# Side-chain swaps in a minibinder against an Rrf2 family regulator

The target is an Rrf2 family transcriptional regulator from Fusobacteriota: MKVNTKVRYGLKALAYIAENSSDKKLVRIKEISEDQDISIQYLEQILFKLKNENVIEGKRGPTGGYKLTSKPSQINLYTIYKILDDEEKVIDCNENPESKAHNCNEEACGETCIWSKLDNAMTKILSETSLEDFIKNGKKI

The starting design is a 75-residue minibinder: SIAEEEKMLARNRNYAGALKYIQENVEEDVEALPPGSPERKRAEKKLKRFKKDLAYFLRLLKEAEEMVARKKAAQ

Predicted starting complex, target first:
């Protein structure tokens, strides 16, 4: 049903926080849960990681609240990707040459394999995109 | 393995969804800016780059899907 990654849900949660907490108000996890249709338990895992990496600040738990630690223009989406995706794919070949050789014995093995190309392409887009680009007008689409 | 590759496909499809959502938001923001303004010109240039890079990513994803499909048909 929901095969979404923590990265996608994290970006949606951060967008909500940025749009609803930008000044003096903390956004509560229940608000995010209801808006995004994500369980509070799953959101706690995501927000805990983001708080530990200083992307957001505030209290944990159902009665807590969050806000961004920096301006949205200063929050690189690749940073968010690295924080959340690393936990799900620690076994992502680990840059192991032997593993890559076995899994990448396709025509363009090595630095040109399709999975490496996909990773590089996504990394480029995310590195050049800020959270502000994701929420620029503050309007939901 | 094919199972691992299908997991990687699913992961990249989720990224594609997020990136398309970002593009749509940026497109609307650009359209709201005054024509010819310095802000709009900068936003249009950034959006053009984003769209080019996303199109490339989506093409790679399609190639990956076809590759996995061929492997499944061959087993």

The site centres on a target helix that presents I114, W115, L118, A121, M122 and I125 as a largely nonpolar strip. Both binder helices lie along it, and the first also reaches the target's N-terminal segment and the area around F134.

All structures and changes in binding described here are computational predictions, not experimental observations. Each round is compared with the reference, the best design up to that point.

## 1. Y21→S + N25→R

With Y21→S + N25→R in the first helix, the model finds binding about as likely as before. Serine gives up the tyrosine's contacts with target F134 and I141, while arginine lies against F134 and hydrogen-bonds to its backbone. Loss and gain may cancel, though neither is tested alone. The starting design remains the reference.

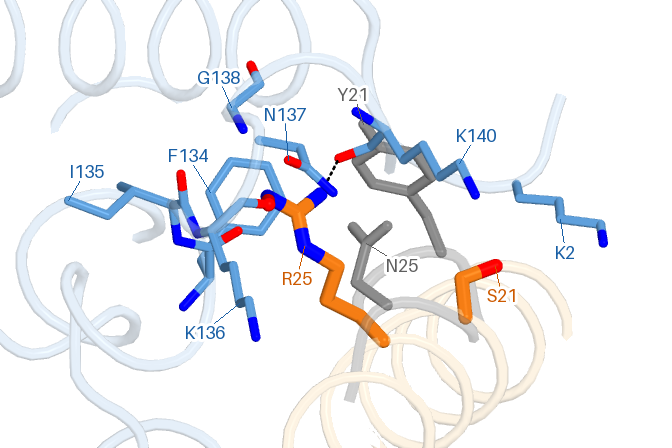
Y21→S + N25→R, with old side chains in gray, new ones in orange, and target residues including F134 and N137 in blue. These views use one predicted model apiece and draw its polar contacts as dashes; the text counts only contacts that most of the models share.

## 2. Y21→W

Y21→W makes the design more likely to bind, by the model. Where tyrosine meets target F134 and I141, tryptophan keeps F134 and reaches V3, R8, L11 and K12. The binder shifts, and its N25 settles against F134. The larger ring probably buries more surface, including the aliphatic stems of the target's arginine and lysine. This variant becomes the reference.

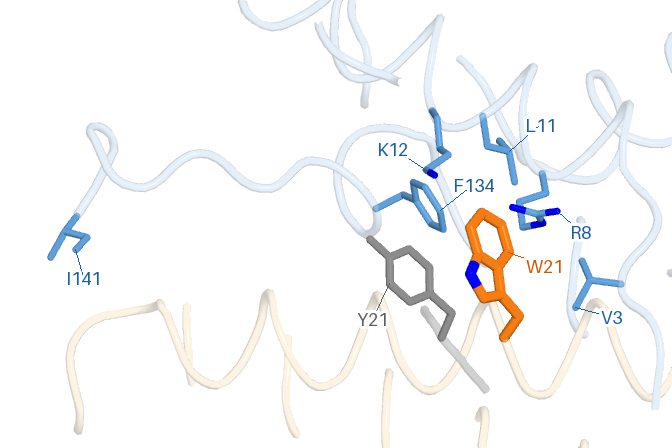
Y21→W among target V3, R8, L11, K12, F134 and I141.

## 3. E4→M

The swap E4→M leaves the predicted chance of binding essentially unchanged. Glutamate, near the start of the first helix, has no stable partner, whereas methionine touches target I91. This peripheral nonpolar contact apparently adds little, and E4 stays.

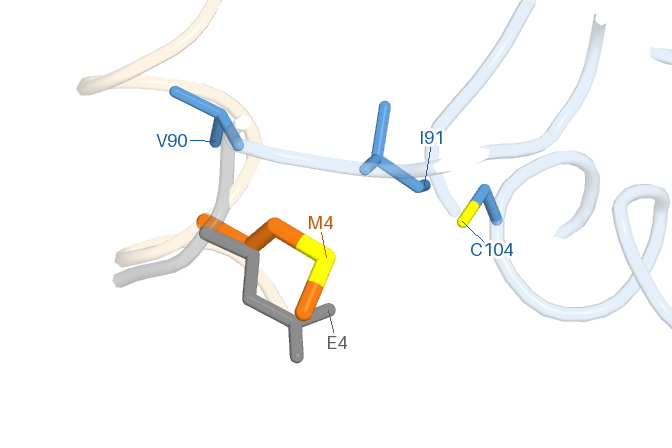
E4→M near target V90, I91 and C104.

## 4. F50→V

After F50→V in the second helix, the design is less likely to bind, according to the model. Phenylalanine rests on target I125, which valine only grazes. The short, branched side chain probably leaves this hydrophobic spot poorly covered, and it is also less suited to a helix. New contacts from binder M8, R11 and L19 do not compensate, so F50 is retained.

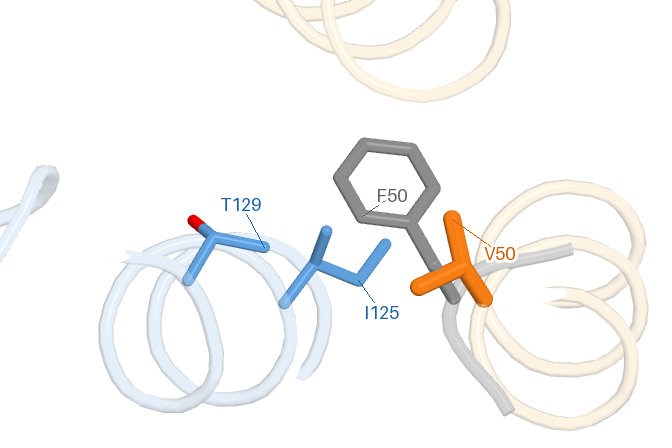
F50→V beside target I125 and T129.

## 5. F57→Y

The model rates F57→Y about level with the reference. Either ring, projecting from the second helix, covers target L118, A121 and M122, so the hydroxyl seems to be accommodated. Elsewhere, binder M8 reaches target V90 and binder Y15 hydrogen-bonds to target Y81, without evident benefit. The swap is set aside.

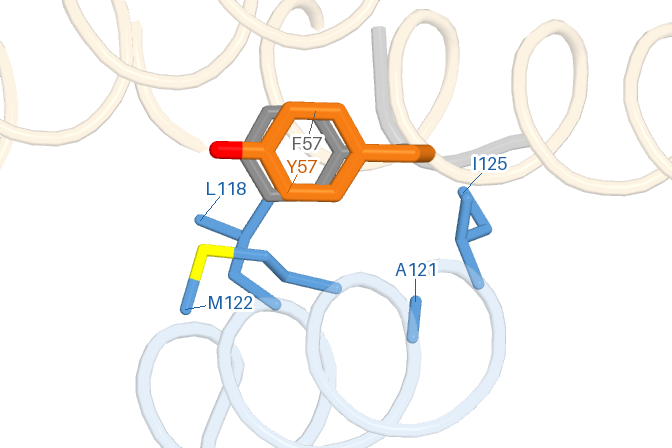
F57→Y against target L118, A121, M122 and I125.

## 6. P34→Y

P34→Y makes predicted binding neither more nor less likely. The proline, in the loop between the binder's helices, touches target I141, while tyrosine finds no lasting partner. That contact with the target's last residue appears dispensable. The reference keeps P34.

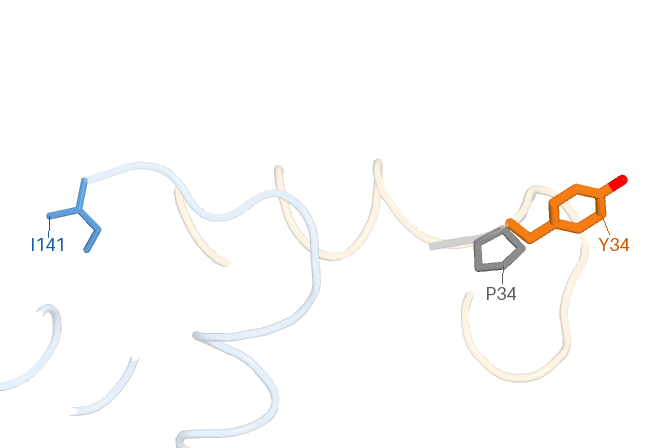
P34→Y near target I141.

## 7. R13→Y

With R13→Y, the modelled likelihood of binding holds steady. Both side chains at this first-helix position only brush target M1, which suggests that an aromatic ring has little to cover here. The swap is not kept.

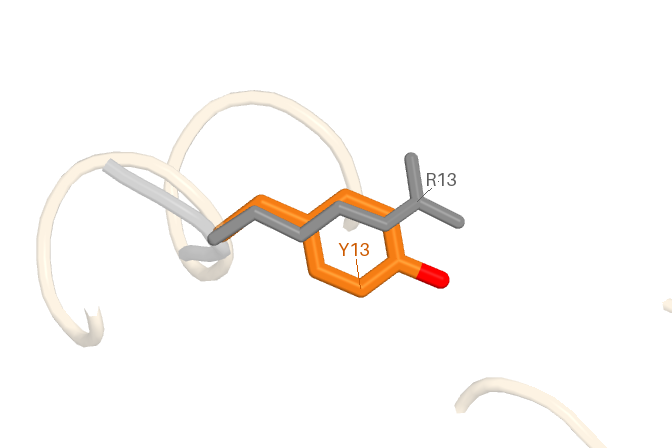
R13→Y, with no target residue close enough to be drawn.

## 8. N14→E + Y15→I

Together, N14→E + Y15→I yield a design that the model considers more likely to bind. In the reference, binder N14 only skims target K2 and Y81; glutamate lies against K2 and V3 and hydrogen-bonds to the V3 backbone. Isoleucine keeps the tyrosine's contact with target M122 but leaves Y81, which now hydrogen-bonds to binder R11. Binder A18 also meets target N4.

A smaller residue at 15 may let the first helix seat better, and glutamate may suit the target's positively charged N-terminus, but the effects cannot be separated. Both swaps are carried forward.

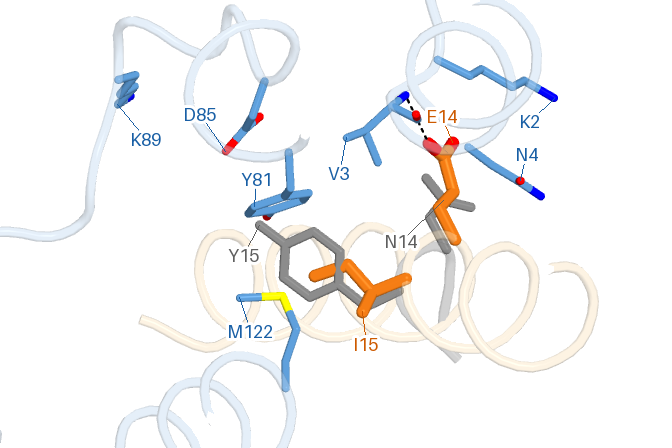
N14→E + Y15→I with target residues including K2, V3, N4, Y81 and M122.

## 9. D29→A

Binding becomes more likely in the model with D29→A. Aspartate, late in the first helix, forms a salt bridge with target K136. Alanine makes only glancing contact with target residues D133 through K136, while binder A32 comes to rest on K136. An exposed salt bridge may be worth less than alanine's helix preference or the removal of a negative charge near target D133, although the contacts alone do not settle this. A29 joins the reference.

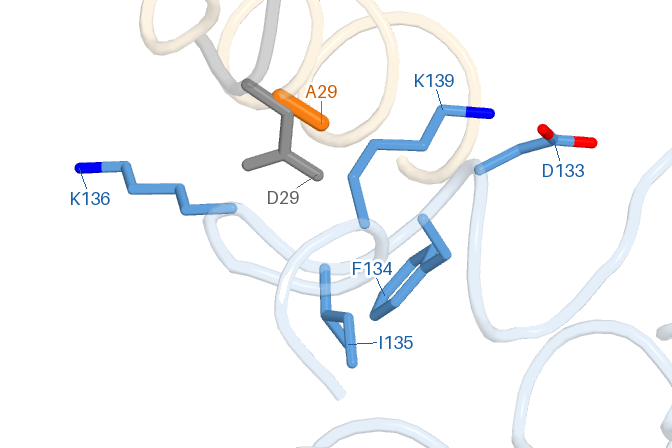
D29→A facing target D133, F134, I135, K136 and K139.

## 10. F50→L

F50→L has no appreciable effect on the predicted likelihood of binding. Leucine maintains the contact with target I125, and binder L19 gains one with target M122. Set beside the valine result, this suggests that reach matters more than aromaticity at position 50. The reference is unchanged.

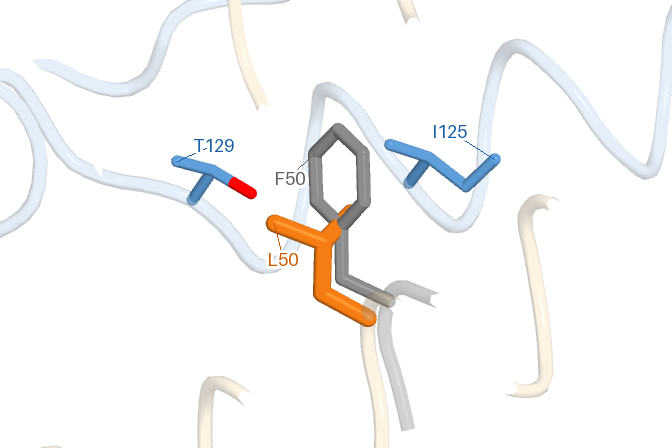
F50→L beside target I125 and T129.

## 11. F57→Y

Applied to the current reference, F57→Y again leaves the design about as likely to bind in the model. Tyrosine sits on target L118, A121 and M122 just as phenylalanine does, and its hydroxyl gains no hydrogen bond to the target. F57 stays.

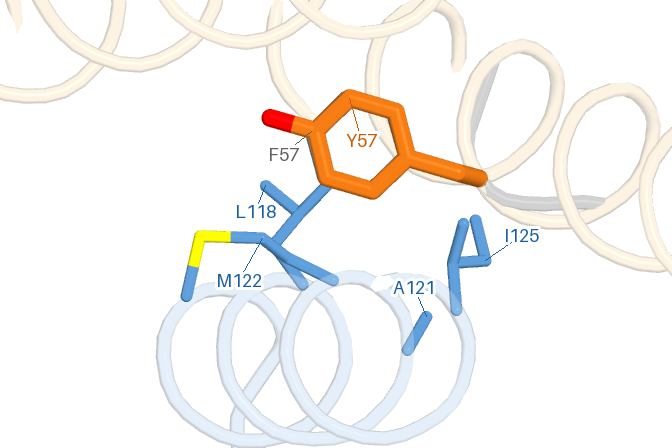
F57→Y with target L118, A121, M122 and I125.

## 12. E14→D

The prediction for E14→D is much the same as for the reference. There, glutamate now touches target M1 and N4 and hydrogen-bonds to the M1 backbone. The shorter aspartate contacts K2, V3 and N4, bonding to the backbone of V3 and N4. The target's N-terminal segment seems to offer interchangeable partners, and E14 is kept.

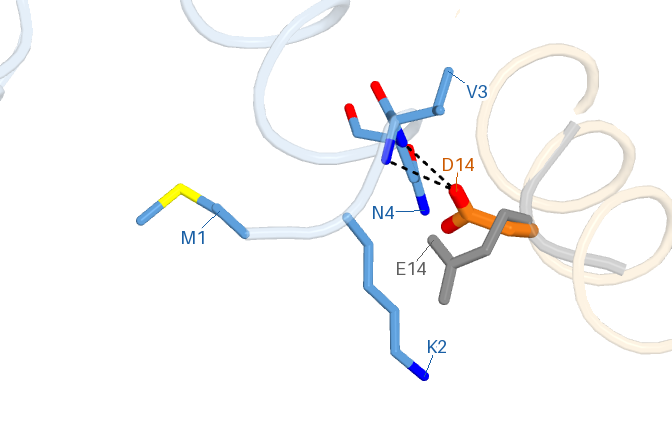
E14→D alongside target M1, K2, V3 and N4.

## 13. D53→N

By the model, D53→N in the second helix neither raises nor lowers the chance of binding. Asparagine still lies against target K124 and I125, but both the salt bridge to K124 and the like-charge pairing with target E128 disappear, plausibly offsetting each other. Binder E39 also picks up target K139. The swap is not adopted.

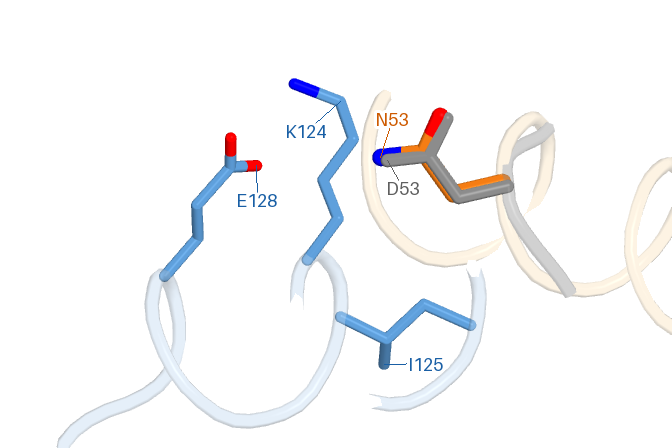
D53→N opposite target K124, I125 and E128.

## 14. F50→Y

A design carrying F50→Y is computed to be about as likely to bind as the reference. Tyrosine preserves the contact with target I125, consistent with a need for enough nonpolar bulk to reach it. F50 remains.

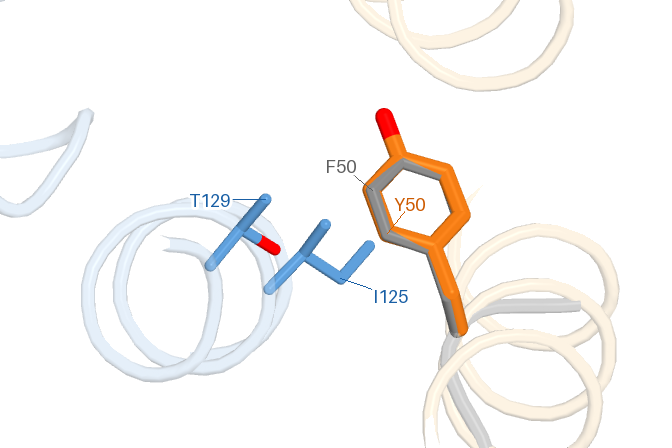
F50→Y beside target I125 and T129.

## 15. E14→L

E14→L produces no clear change in predicted binding. Leucine leans on target K2 without the glutamate's backbone hydrogen bond, and binder A18 loses target N4. Neither the charge nor that bond therefore seems essential, which hints, without proof, that Y15→I matters in round 8. The reference retains E14.

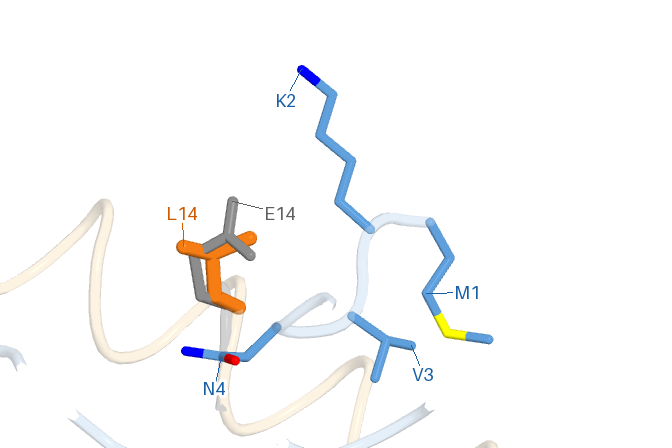
E14→L alongside target M1, K2, V3 and N4.

## 16. N25→V

The model sees little difference between N25→V and the reference. Asparagine and valine both rest against target F134, and making this first-helix contact more hydrophobic brings no apparent reward. N25 stays.

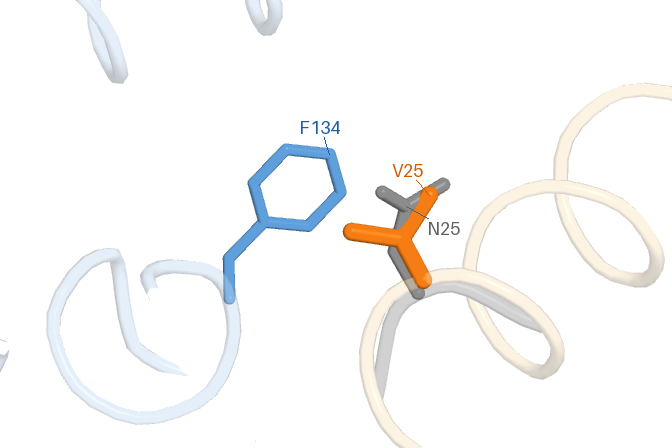
N25→V next to target F134.

## 17. E5→H + I22→E

With E5→H + I22→E, both in the first helix, the design is far less likely to bind, by the model. Histidine loses the glutamate's contact with target H102 but stays on W115 and hydrogen-bonds to it. At position 22, isoleucine's contacts with target L11, L77 and F134 give way to a hydrogen bond with N137. The binder moves, separating its A18, L19 and W21 from target N4, L126 and R8, respectively.

The cost of placing a carboxylate in a hydrophobic pocket is the likeliest cause, although neither swap is tested alone. Both are discarded.

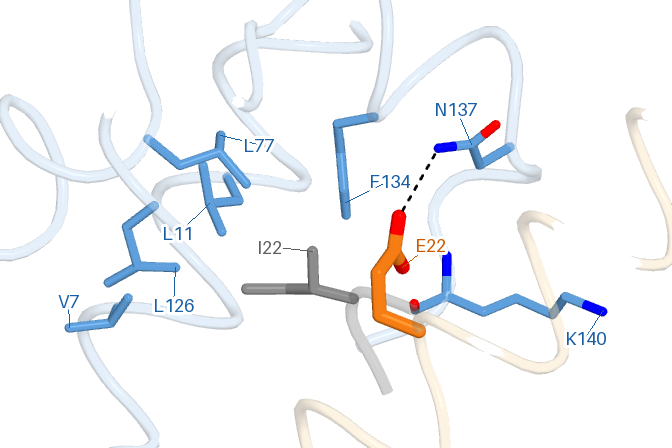
I22→E among target residues including L11, L77, F134 and N137.

## Final design

The best design is the reference from round 9, carrying N14→E + Y15→I + Y21→W + D29→A. It is predicted to be far more likely to bind than the start, and its interface is modelled with confidence.

Its sequence is: SIAEEEKMLARNREIAGALKWIQENVEEAVEALPPGSPERKRAEKKLKRFKKDLAYFLRLLKEAEEMVARKKAAQ

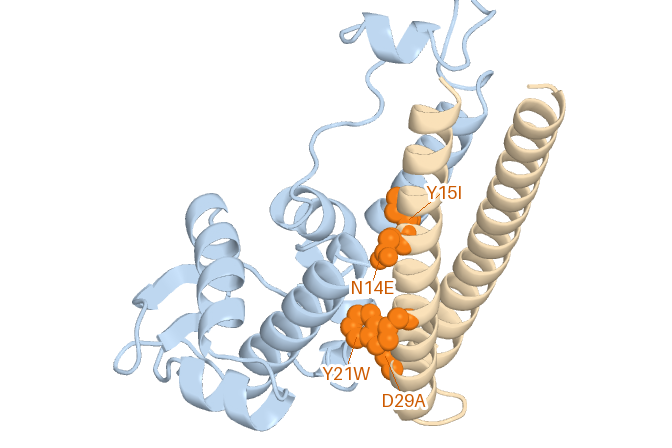
The final complex, with the target in pale blue, the binder in pale orange and side chains that differ from the start as orange spheres.

## What the predictions favor

The predictions favor broad nonpolar coverage of the target helix from I114 to L126. Binder M8, L9, A64, M67 and V68 surround target W115, while binder I15, L19, F50, F57 and L60 follow the rest of the strip; most of these positions are not varied here. Position 50 needs enough reach for target I125, as phenylalanine, leucine and tyrosine provide, and position 57 accepts phenylalanine or tyrosine.

At the patch around target L11 and F134, the model favors tryptophan at binder position 21, with a hydrophobic residue such as isoleucine at 22. It also prefers alanine to aspartate at 29, and the E14 and I15 pair to the original residues, although 14 accepts aspartate or leucine equally well. Salt bridges from binder R11 and K46 to target D85 and D133, respectively, flank the nonpolar contacts.

The changes to avoid are a short side chain like valine at 50 and, most probably, a charge at 22. Nonpolar or aromatic swaps at the peripheral positions 4, 13, 25 and 34 offer no predicted gain.